Student: The target is a hemerythrin HHE cation binding domain-containing protein: MVTSPIQQPTAVLPSAAGDLRALGRAPATGPRWRERLLTDLDPVRRGFTEHVRVTEGAGGHYADLVRAAPRLDRGVRLLVGEHAAISAALAALQHAVHLPGVSAAEVRARTRDLLRALDRHRRLGAHLLWEAYQADLGGED

The starting design is a 65-residue minibinder: MIKFLKIFVEYFKSFINFSKSLLKMIKRLSPNDDDDDFDDFEEAIEDWAEEYKFFKSIYKKEKKK

Co-folded model of the target and the binder:
């Protein structure tokens, strides 16, 4: 059992929460699974695009982080490279769903690979955050 | 700096939300299929959520000083 502090309700984007609730009742692999998947994929793509913009975009968080802790620059550049790869994989997945010859099993396999890339990306990001925290990067403003 | 703690909290929040949406999409595609890979990923997202809660807690403490 983890002895972490009492969890606060996580405020997530209202549209994302609403989309998940509405999708929970729909058939997963009915005859219109391509159309449903494209609908499900839209908030995923938008969410990741926004993540990329707020981190590596102009005036984004990565520039502030490297400015405050220049030793993290290499790790941040790796995260940026992963952003490009994941963005390309999401675009390729959306394109593949439009192709009539692409099966649901193939889409599942591609999405599984994408999840593994995201987990790797998360681990790198968490590593950088812990490194910054231990070096007192989170000190006073 | 409290500013950088806020940046880290926003980073994890956005990443977790997007990842949960993707996991739900996959589960809808194969509700009765292979559960090994998806169980591993679901566990990973739970770990991500714990990291988010940890940094959010630190941020709230620093903000209250």
């Amino acid at each position: 059992m983890v002895t972490s502090p009492i969890q606060q309700p996580t405020a997530v984007l209202p549209s994302a929460a609403g989309d998940l609730r509405a999708l929970g009742r729909a058939p997963a692999t009915g005859p219109r699974w391509r159309e449903r998947l494209l609908t499900d994929l839209d908030p995923v793509r938008r969410g990741f695009t926004e993540h990329v913009r707020v981190t590596e975009g102009a005036g984004g968080h990565y520039a502030d982080l490297v400015r405050a802790a220049p030793r993290l620059d290499r790790g941040v550049r790796l995260l940026v490279g992963e952003h490009a790869a994941i963005s390309a994989a999401l675009a390729a997945l959306q394109h593949a769903v439009h192709l009539p010859g692409v099966s649901a099993a193939e889409v599942r396999a591609r999405t599984r690979d994408l999840l593994r890339a995201l987990d790797r990306h998360r681990r790198l990001g968490a590593h950088l955050l812990w490194e910054a925290y231990q070096a007192d990067l989170g000190g006073e403003d | 700096m409290i500013k950088f703690l806020k940046i880290f909290v926003e980073y994890f929040k956005s990443f977790i939300n997007f990842s949960k949406s993707l996991l739900k999409m996959i589960k809808r595609l194969s509700p009765n299929d292979d559960d090994d890979d998806f169980d591993d990923f679901e566990e990973a997202i739970e770990d991500w959520a714990e990291e988010y809660k940890f940094f959010k807690s630190i941020y709230k403490k620093e903000k209250k000083k």

Where do they meet?

Tutor: The binder's two helices lie against a helical face of the target. The first covers a largely hydrophobic stretch including target Leu37, Val44, Leu115, Leu118 and Leu129, while the second meets the charged target residues Arg112, Arg116, Asp119 and Arg122. All structures and effects here come from computed predictions of the interface, not from measurements.

Student: What does the binder edit Arg28Lys do?

Tutor: Arg28, in the first helix, forms a salt bridge with target Asp40 but sits near the like charge of target Arg36. With lysine, the modelled interaction stays about the same. Lys28 hardly reaches Asp40, so lost attraction may offset relieved repulsion.

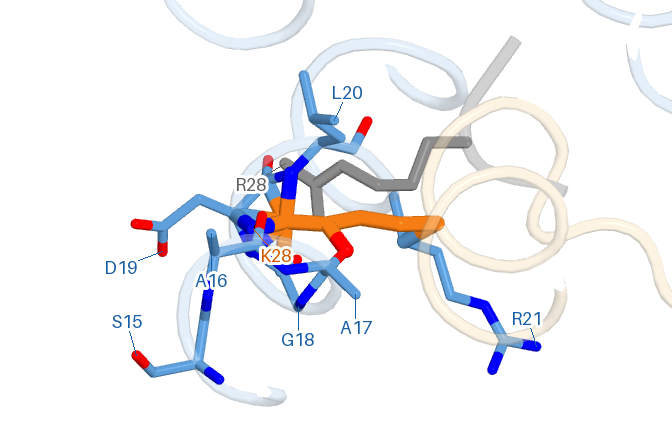
Arg28Lys is shown with the old side chain gray, the new one orange and target residues Ser15 to Arg21 blue. Throughout, dashed lines are the polar contacts of just the one model drawn; the description keeps to bonds found in a majority of the models.

Student: What about Ser21Leu, in the same helix?

Tutor: Ser21 only grazes target Val44. The edit is expected to leave affinity much as it is. Leucine rests against target Pro43 and Val44, but the salt bridge from binder Asp33 to target Arg108 disappears, perhaps cancelling any benefit.

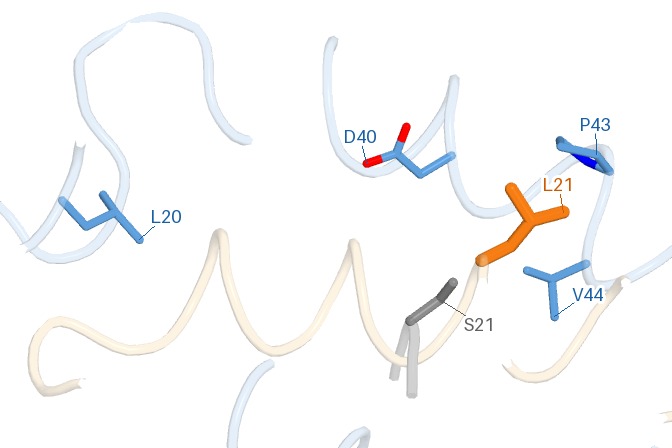
Ser21Leu is shown with target Leu20, Asp40, Pro43 and Val44.

Student: And reversing a charge with Lys53Glu?

Tutor: Lys53, in the second helix, has no lasting contact with the target. Predicted binding hardly moves. Glutamate finds no partner either, which probably explains why the charge matters so little.

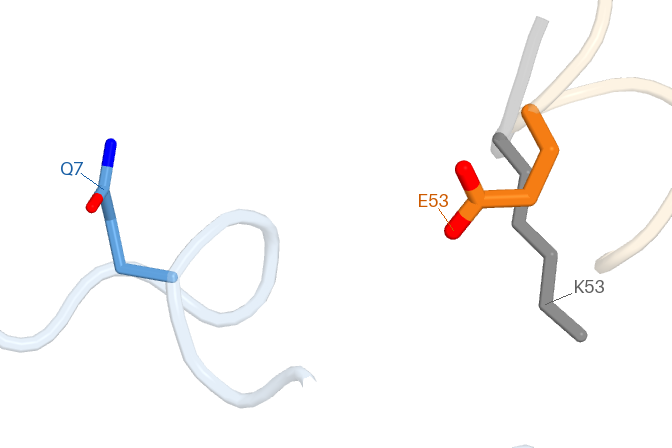
Lys53Glu is shown with target Gln7.

Student: How does Lys60Arg fare?

Tutor: Lys60, farther along that helix, also lacks a regular partner. This variant is level with the start in modelled strength. Arginine keeps the charge and stays unengaged, and a few contacts change elsewhere to no apparent net effect.

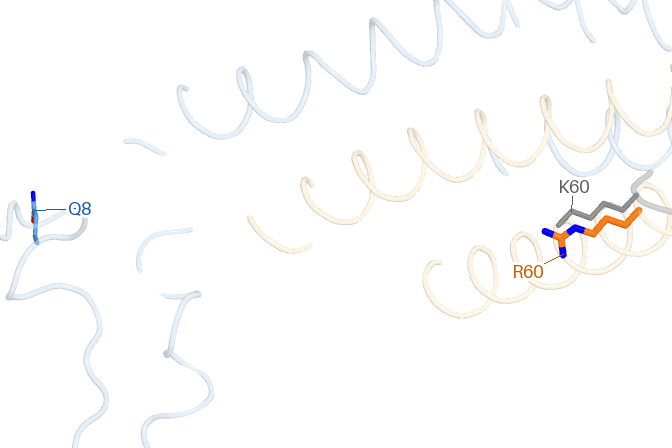
Lys60Arg appears with target Gln8.

Student: What happens with Asn17Leu?

Tutor: Asn17 lies in the first helix without consistently touching the target. No real change in affinity is expected. Binder Ser30 gains a hydrogen bond to target Arg108, but the leucine itself seems to have no target surface to cover.

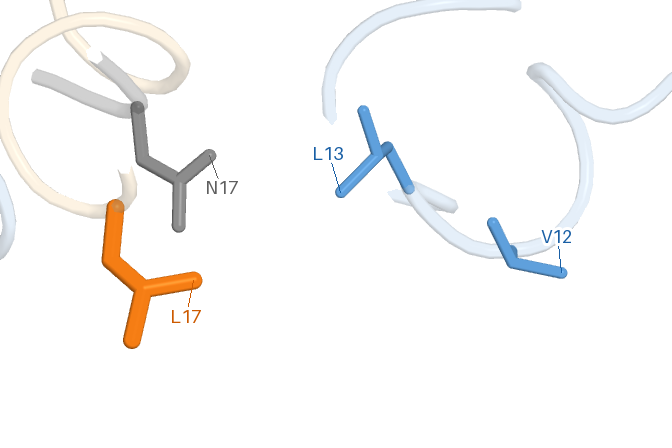
Asn17Leu is drawn with target Val12 and Leu13.

Student: What does adding a hydroxyl through Phe54Tyr do?

Tutor: Phe54, in the second helix, has no stable hold on the target. The modelled interaction is essentially unchanged. Tyrosine just brushes target Trp130, probably too lightly to matter.

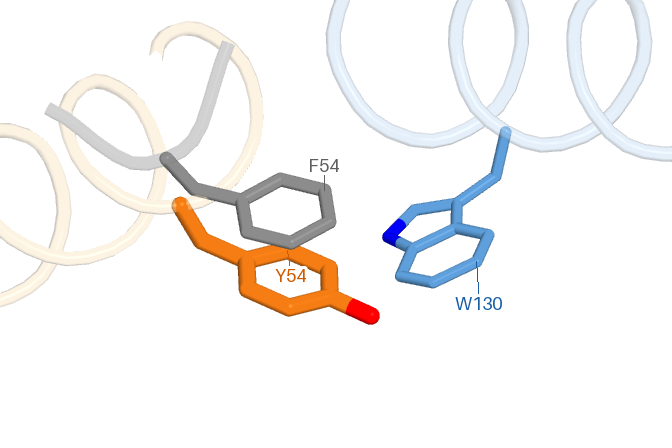
Phe54Tyr is shown with target Trp130.

Student: And the same swap in the first helix, Phe8Tyr?

Tutor: Phe8 lies against target Leu65 and Leu129. Predicted affinity remains similar. Tyrosine keeps Leu129 but loses Leu65, while binder Ser30 gains a hydrogen bond to target Arg108. The hydroxyl appears tolerated without offering anything useful.

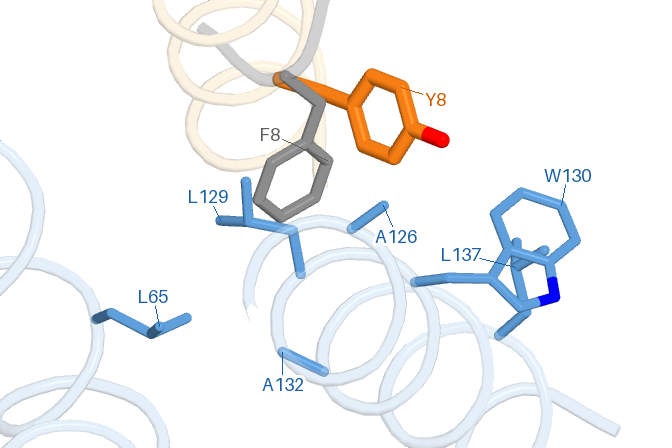
Phe8Tyr appears with target residues including Leu65, Ala126, Leu129 and Trp130.

Student: What comes of Lys3Tyr?

Tutor: Lys3, early in the first helix, makes no persistent target contact. The modelled interaction gets neither stronger nor weaker. Tyrosine leans on target Asp64 and hydrogen-bonds to it, but the binder shifts and its Leu22 loses target Thr111 and Leu114. A gain at one end may be paid for at the other.

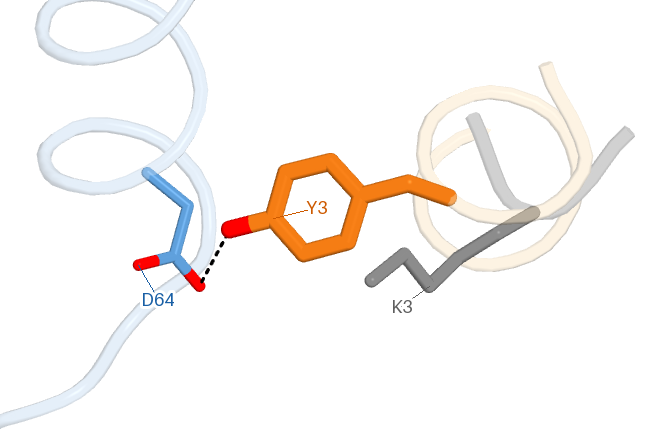
Lys3Tyr is drawn with target Asp64.

Student: Back at binder position 54, what about Phe54Met?

Tutor: The phenylalanine, as before, has no firm target contact. Expected affinity is again about that of the start. Methionine does not engage either, so both edits here suggest a position that contributes little.

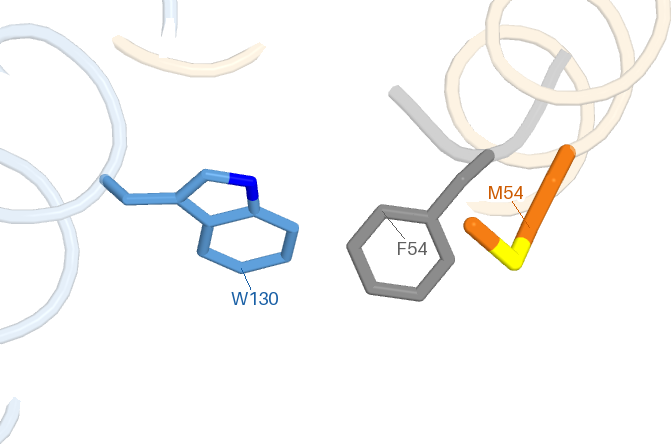
Phe54Met appears with target Trp130.

Student: How does Leu29Ile compare?

Tutor: Leu29 ends the first helix, against target Trp33, Leu37 and Arg108. The edit makes little difference to predicted binding. Isoleucine keeps those neighbors and adds target Val107, so this patch seems to accept either branched hydrophobic shape.

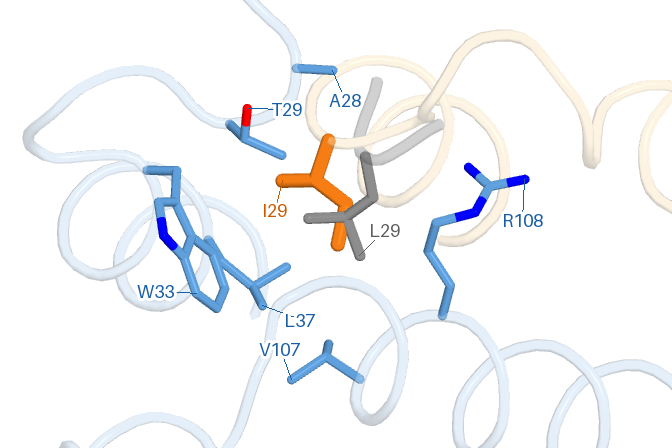
Leu29Ile is shown with target residues including Trp33, Leu37, Val107 and Arg108.

Student: And shortening an acid with Glu10Asp?

Tutor: Glu10, in the first helix, only skims target His61. Modelled strength holds steady, so the start remains the best design so far. Aspartate hydrogen-bonds to His61, while binder Leu22 loses target Leu114. Such a bond may gain little because it replaces bonds to water.

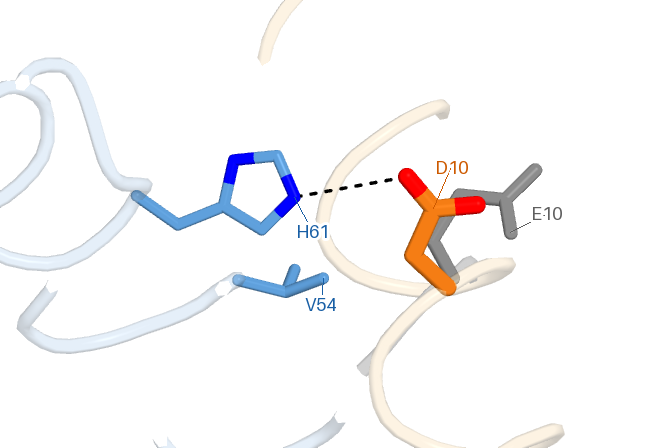
Glu10Asp is drawn with target Val54 and His61.

Student: What does Met25Ile do?

Tutor: Met25, in the first helix, sits against target Leu37, Asp40 and Leu41. The modelled interaction gets stronger, and the edit is carried forward. Isoleucine keeps those contacts and adds target Thr111, while neighboring binder Ile26 reaches target Arg112. A branched, less flexible side chain plausibly fits this space between target helices more snugly, though contacts also change farther away.

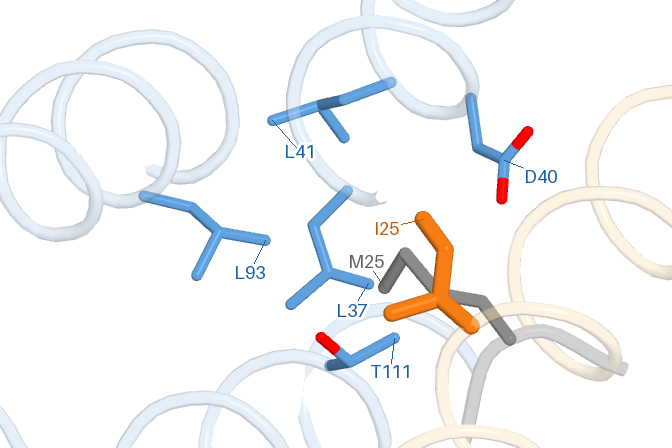
Met25Ile appears with target Leu37, Asp40, Leu41, Leu93 and Thr111.

Student: On that background, what about Met1Ser?

Tutor: Met1, at the binder's tip, touches target Asp136 and Leu137 and makes a backbone hydrogen bond to Asp136. Serine is expected to enhance affinity, and this variant becomes the best design so far. The backbone bond survives without methionine's packing. Binder Phe4 now meets target Tyr133, and binder Tyr11 and Phe15 reach target Ala126 and Arg122, respectively. A smaller first residue may let those rings settle better.

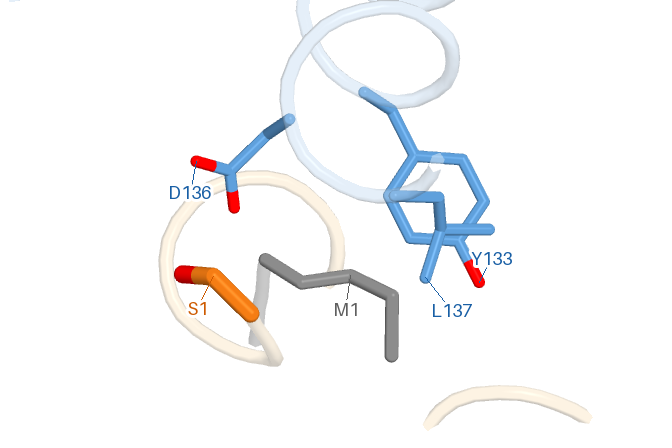
Met1Ser is shown with target Tyr133, Asp136 and Leu137.

Student: With both edits in place, how does Phe41Pro fare?

Tutor: Phe41, in the second helix, covers target Arg112 and Leu115. Here the modelled interaction gets weaker, so phenylalanine stays. Proline retains only Leu115, although binder Phe38 picks up Arg112. The cost could come from the missing ring or from strain in the helix, since proline cannot donate a backbone hydrogen bond.

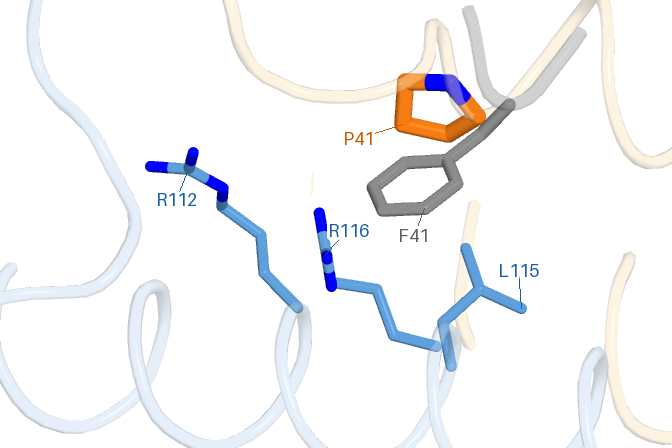
Phe41Pro is drawn with target Arg112, Leu115 and Arg116.

Student: What is the effect of Ile7Val?

Tutor: In the best design so far, Ile7 of the first helix touches target His61 and Leu129. The edit is expected to reduce affinity and is dropped. Valine, one carbon smaller, keeps His61 but loses Leu129, and binder Phe4 and Tyr11 lose some packing too. Isoleucine's extra reach probably supports this whole cluster.

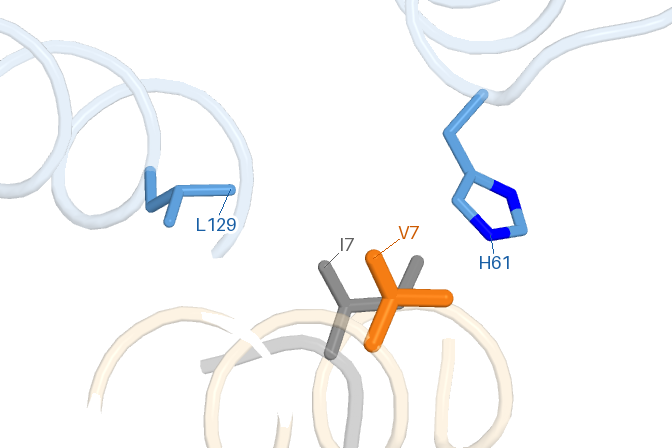
Ile7Val appears with target His61 and Leu129.

Student: And Asp37Tyr?

Tutor: Asp37, early in the second helix, forms salt bridges with target Arg112 and Arg116. The result is a weaker modelled interaction, and aspartate is retained. Tyrosine lies against Arg112 but makes neither bridge, and binder Ile26 and Phe41 lose contact with that arginine. A neutral ring seems a poor substitute for an acid at this positive patch.

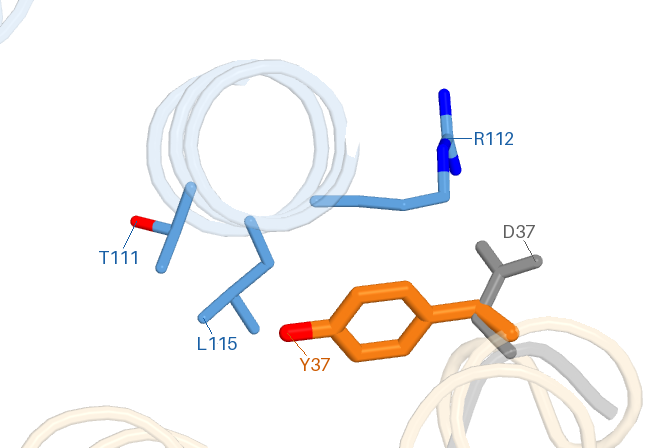
Asp37Tyr is shown with target Thr111, Arg112 and Leu115, with the old binder overlaid on the new pose.

Student: What happens with Trp48Tyr?

Tutor: Trp48, in the second helix, hydrogen-bonds to target Asp119 and rests against both it and target Arg122. With tyrosine the modelled interaction gets stronger, and the edit is kept. Tyr48 preserves the hydrogen bond and the Arg122 contact. Elsewhere, binder Leu22 reaches target Leu118, and target Arg108 trades a salt bridge with binder Asp35 for a backbone hydrogen bond with binder Leu29. The smaller ring may do the same polar job while letting the helices seat better.

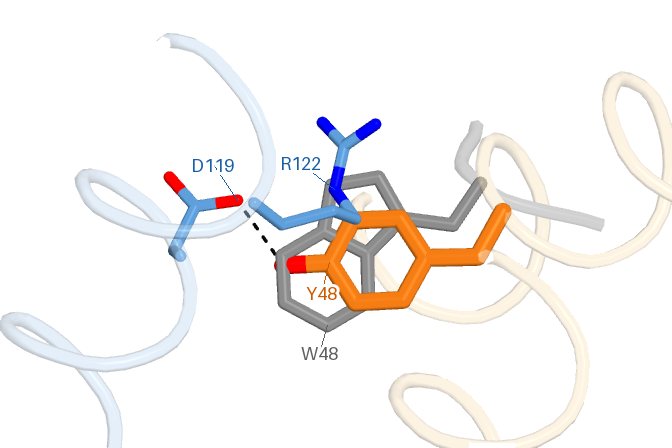
Trp48Tyr is drawn with target Asp119 and Arg122.

Student: Which design is best overall?

Tutor: The one carrying Met1Ser/Met25Ile/Trp48Tyr. Its modelled interaction is far stronger than the start's, and its interface is predicted with confidence. Its sequence is: SIKFLKIFVEYFKSFINFSKSLLKIIKRLSPNDDDDDFDDFEEAIEDYAEEYKFFKSIYKKEKKK

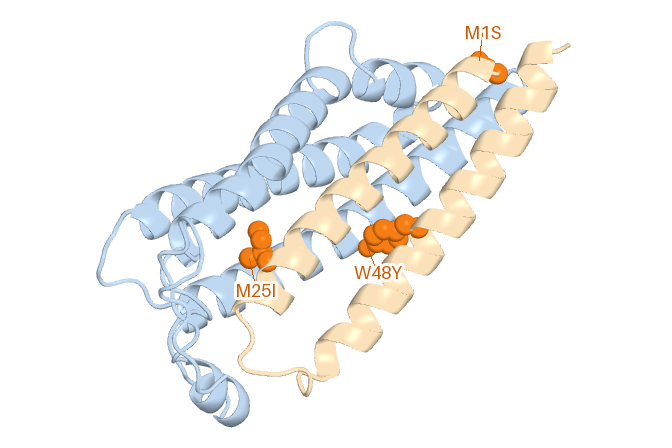
The whole final complex has the target in pale blue and the binder in pale orange, with the Met1Ser/Met25Ile/Trp48Tyr side chains as orange spheres.

Student: So what does this target want from a binder?

Tutor: The predictions favor a first helix with a long hydrophobic face. Binder Phe4, Phe8, Tyr11, Phe12, Phe15 and Phe18 lay aromatic rings along the surface around target Leu129, Ala126, His51 and Leu118. Binder Leu22, Ile25, Ile26 and Leu29 continue with branched aliphatic side chains toward target Thr111 and Trp33. Shape matters on this face: binder positions 7 and 25 do better with isoleucine than with the alternatives tried, and position 1 prefers small serine to methionine.

On the second helix, they favor partners for the target's charges. Binder Asp37 pairs with target Arg112 and Arg116, and binder Glu51 with target Arg122. Binder Tyr48 offers a hydrogen bond to target Asp119, while binder Phe41 covers target Leu115 and the nearby arginines.

They argue against shortening binder Ile7, trading the acid at 37 for a neutral ring, or putting proline at 41. Edits at binder positions with little target contact, such as 17, 53, 54 and 60, bring no clear predicted gain, and a new contact alone is often not enough. The favored edits keep a position's main interactions while the packing around them extends.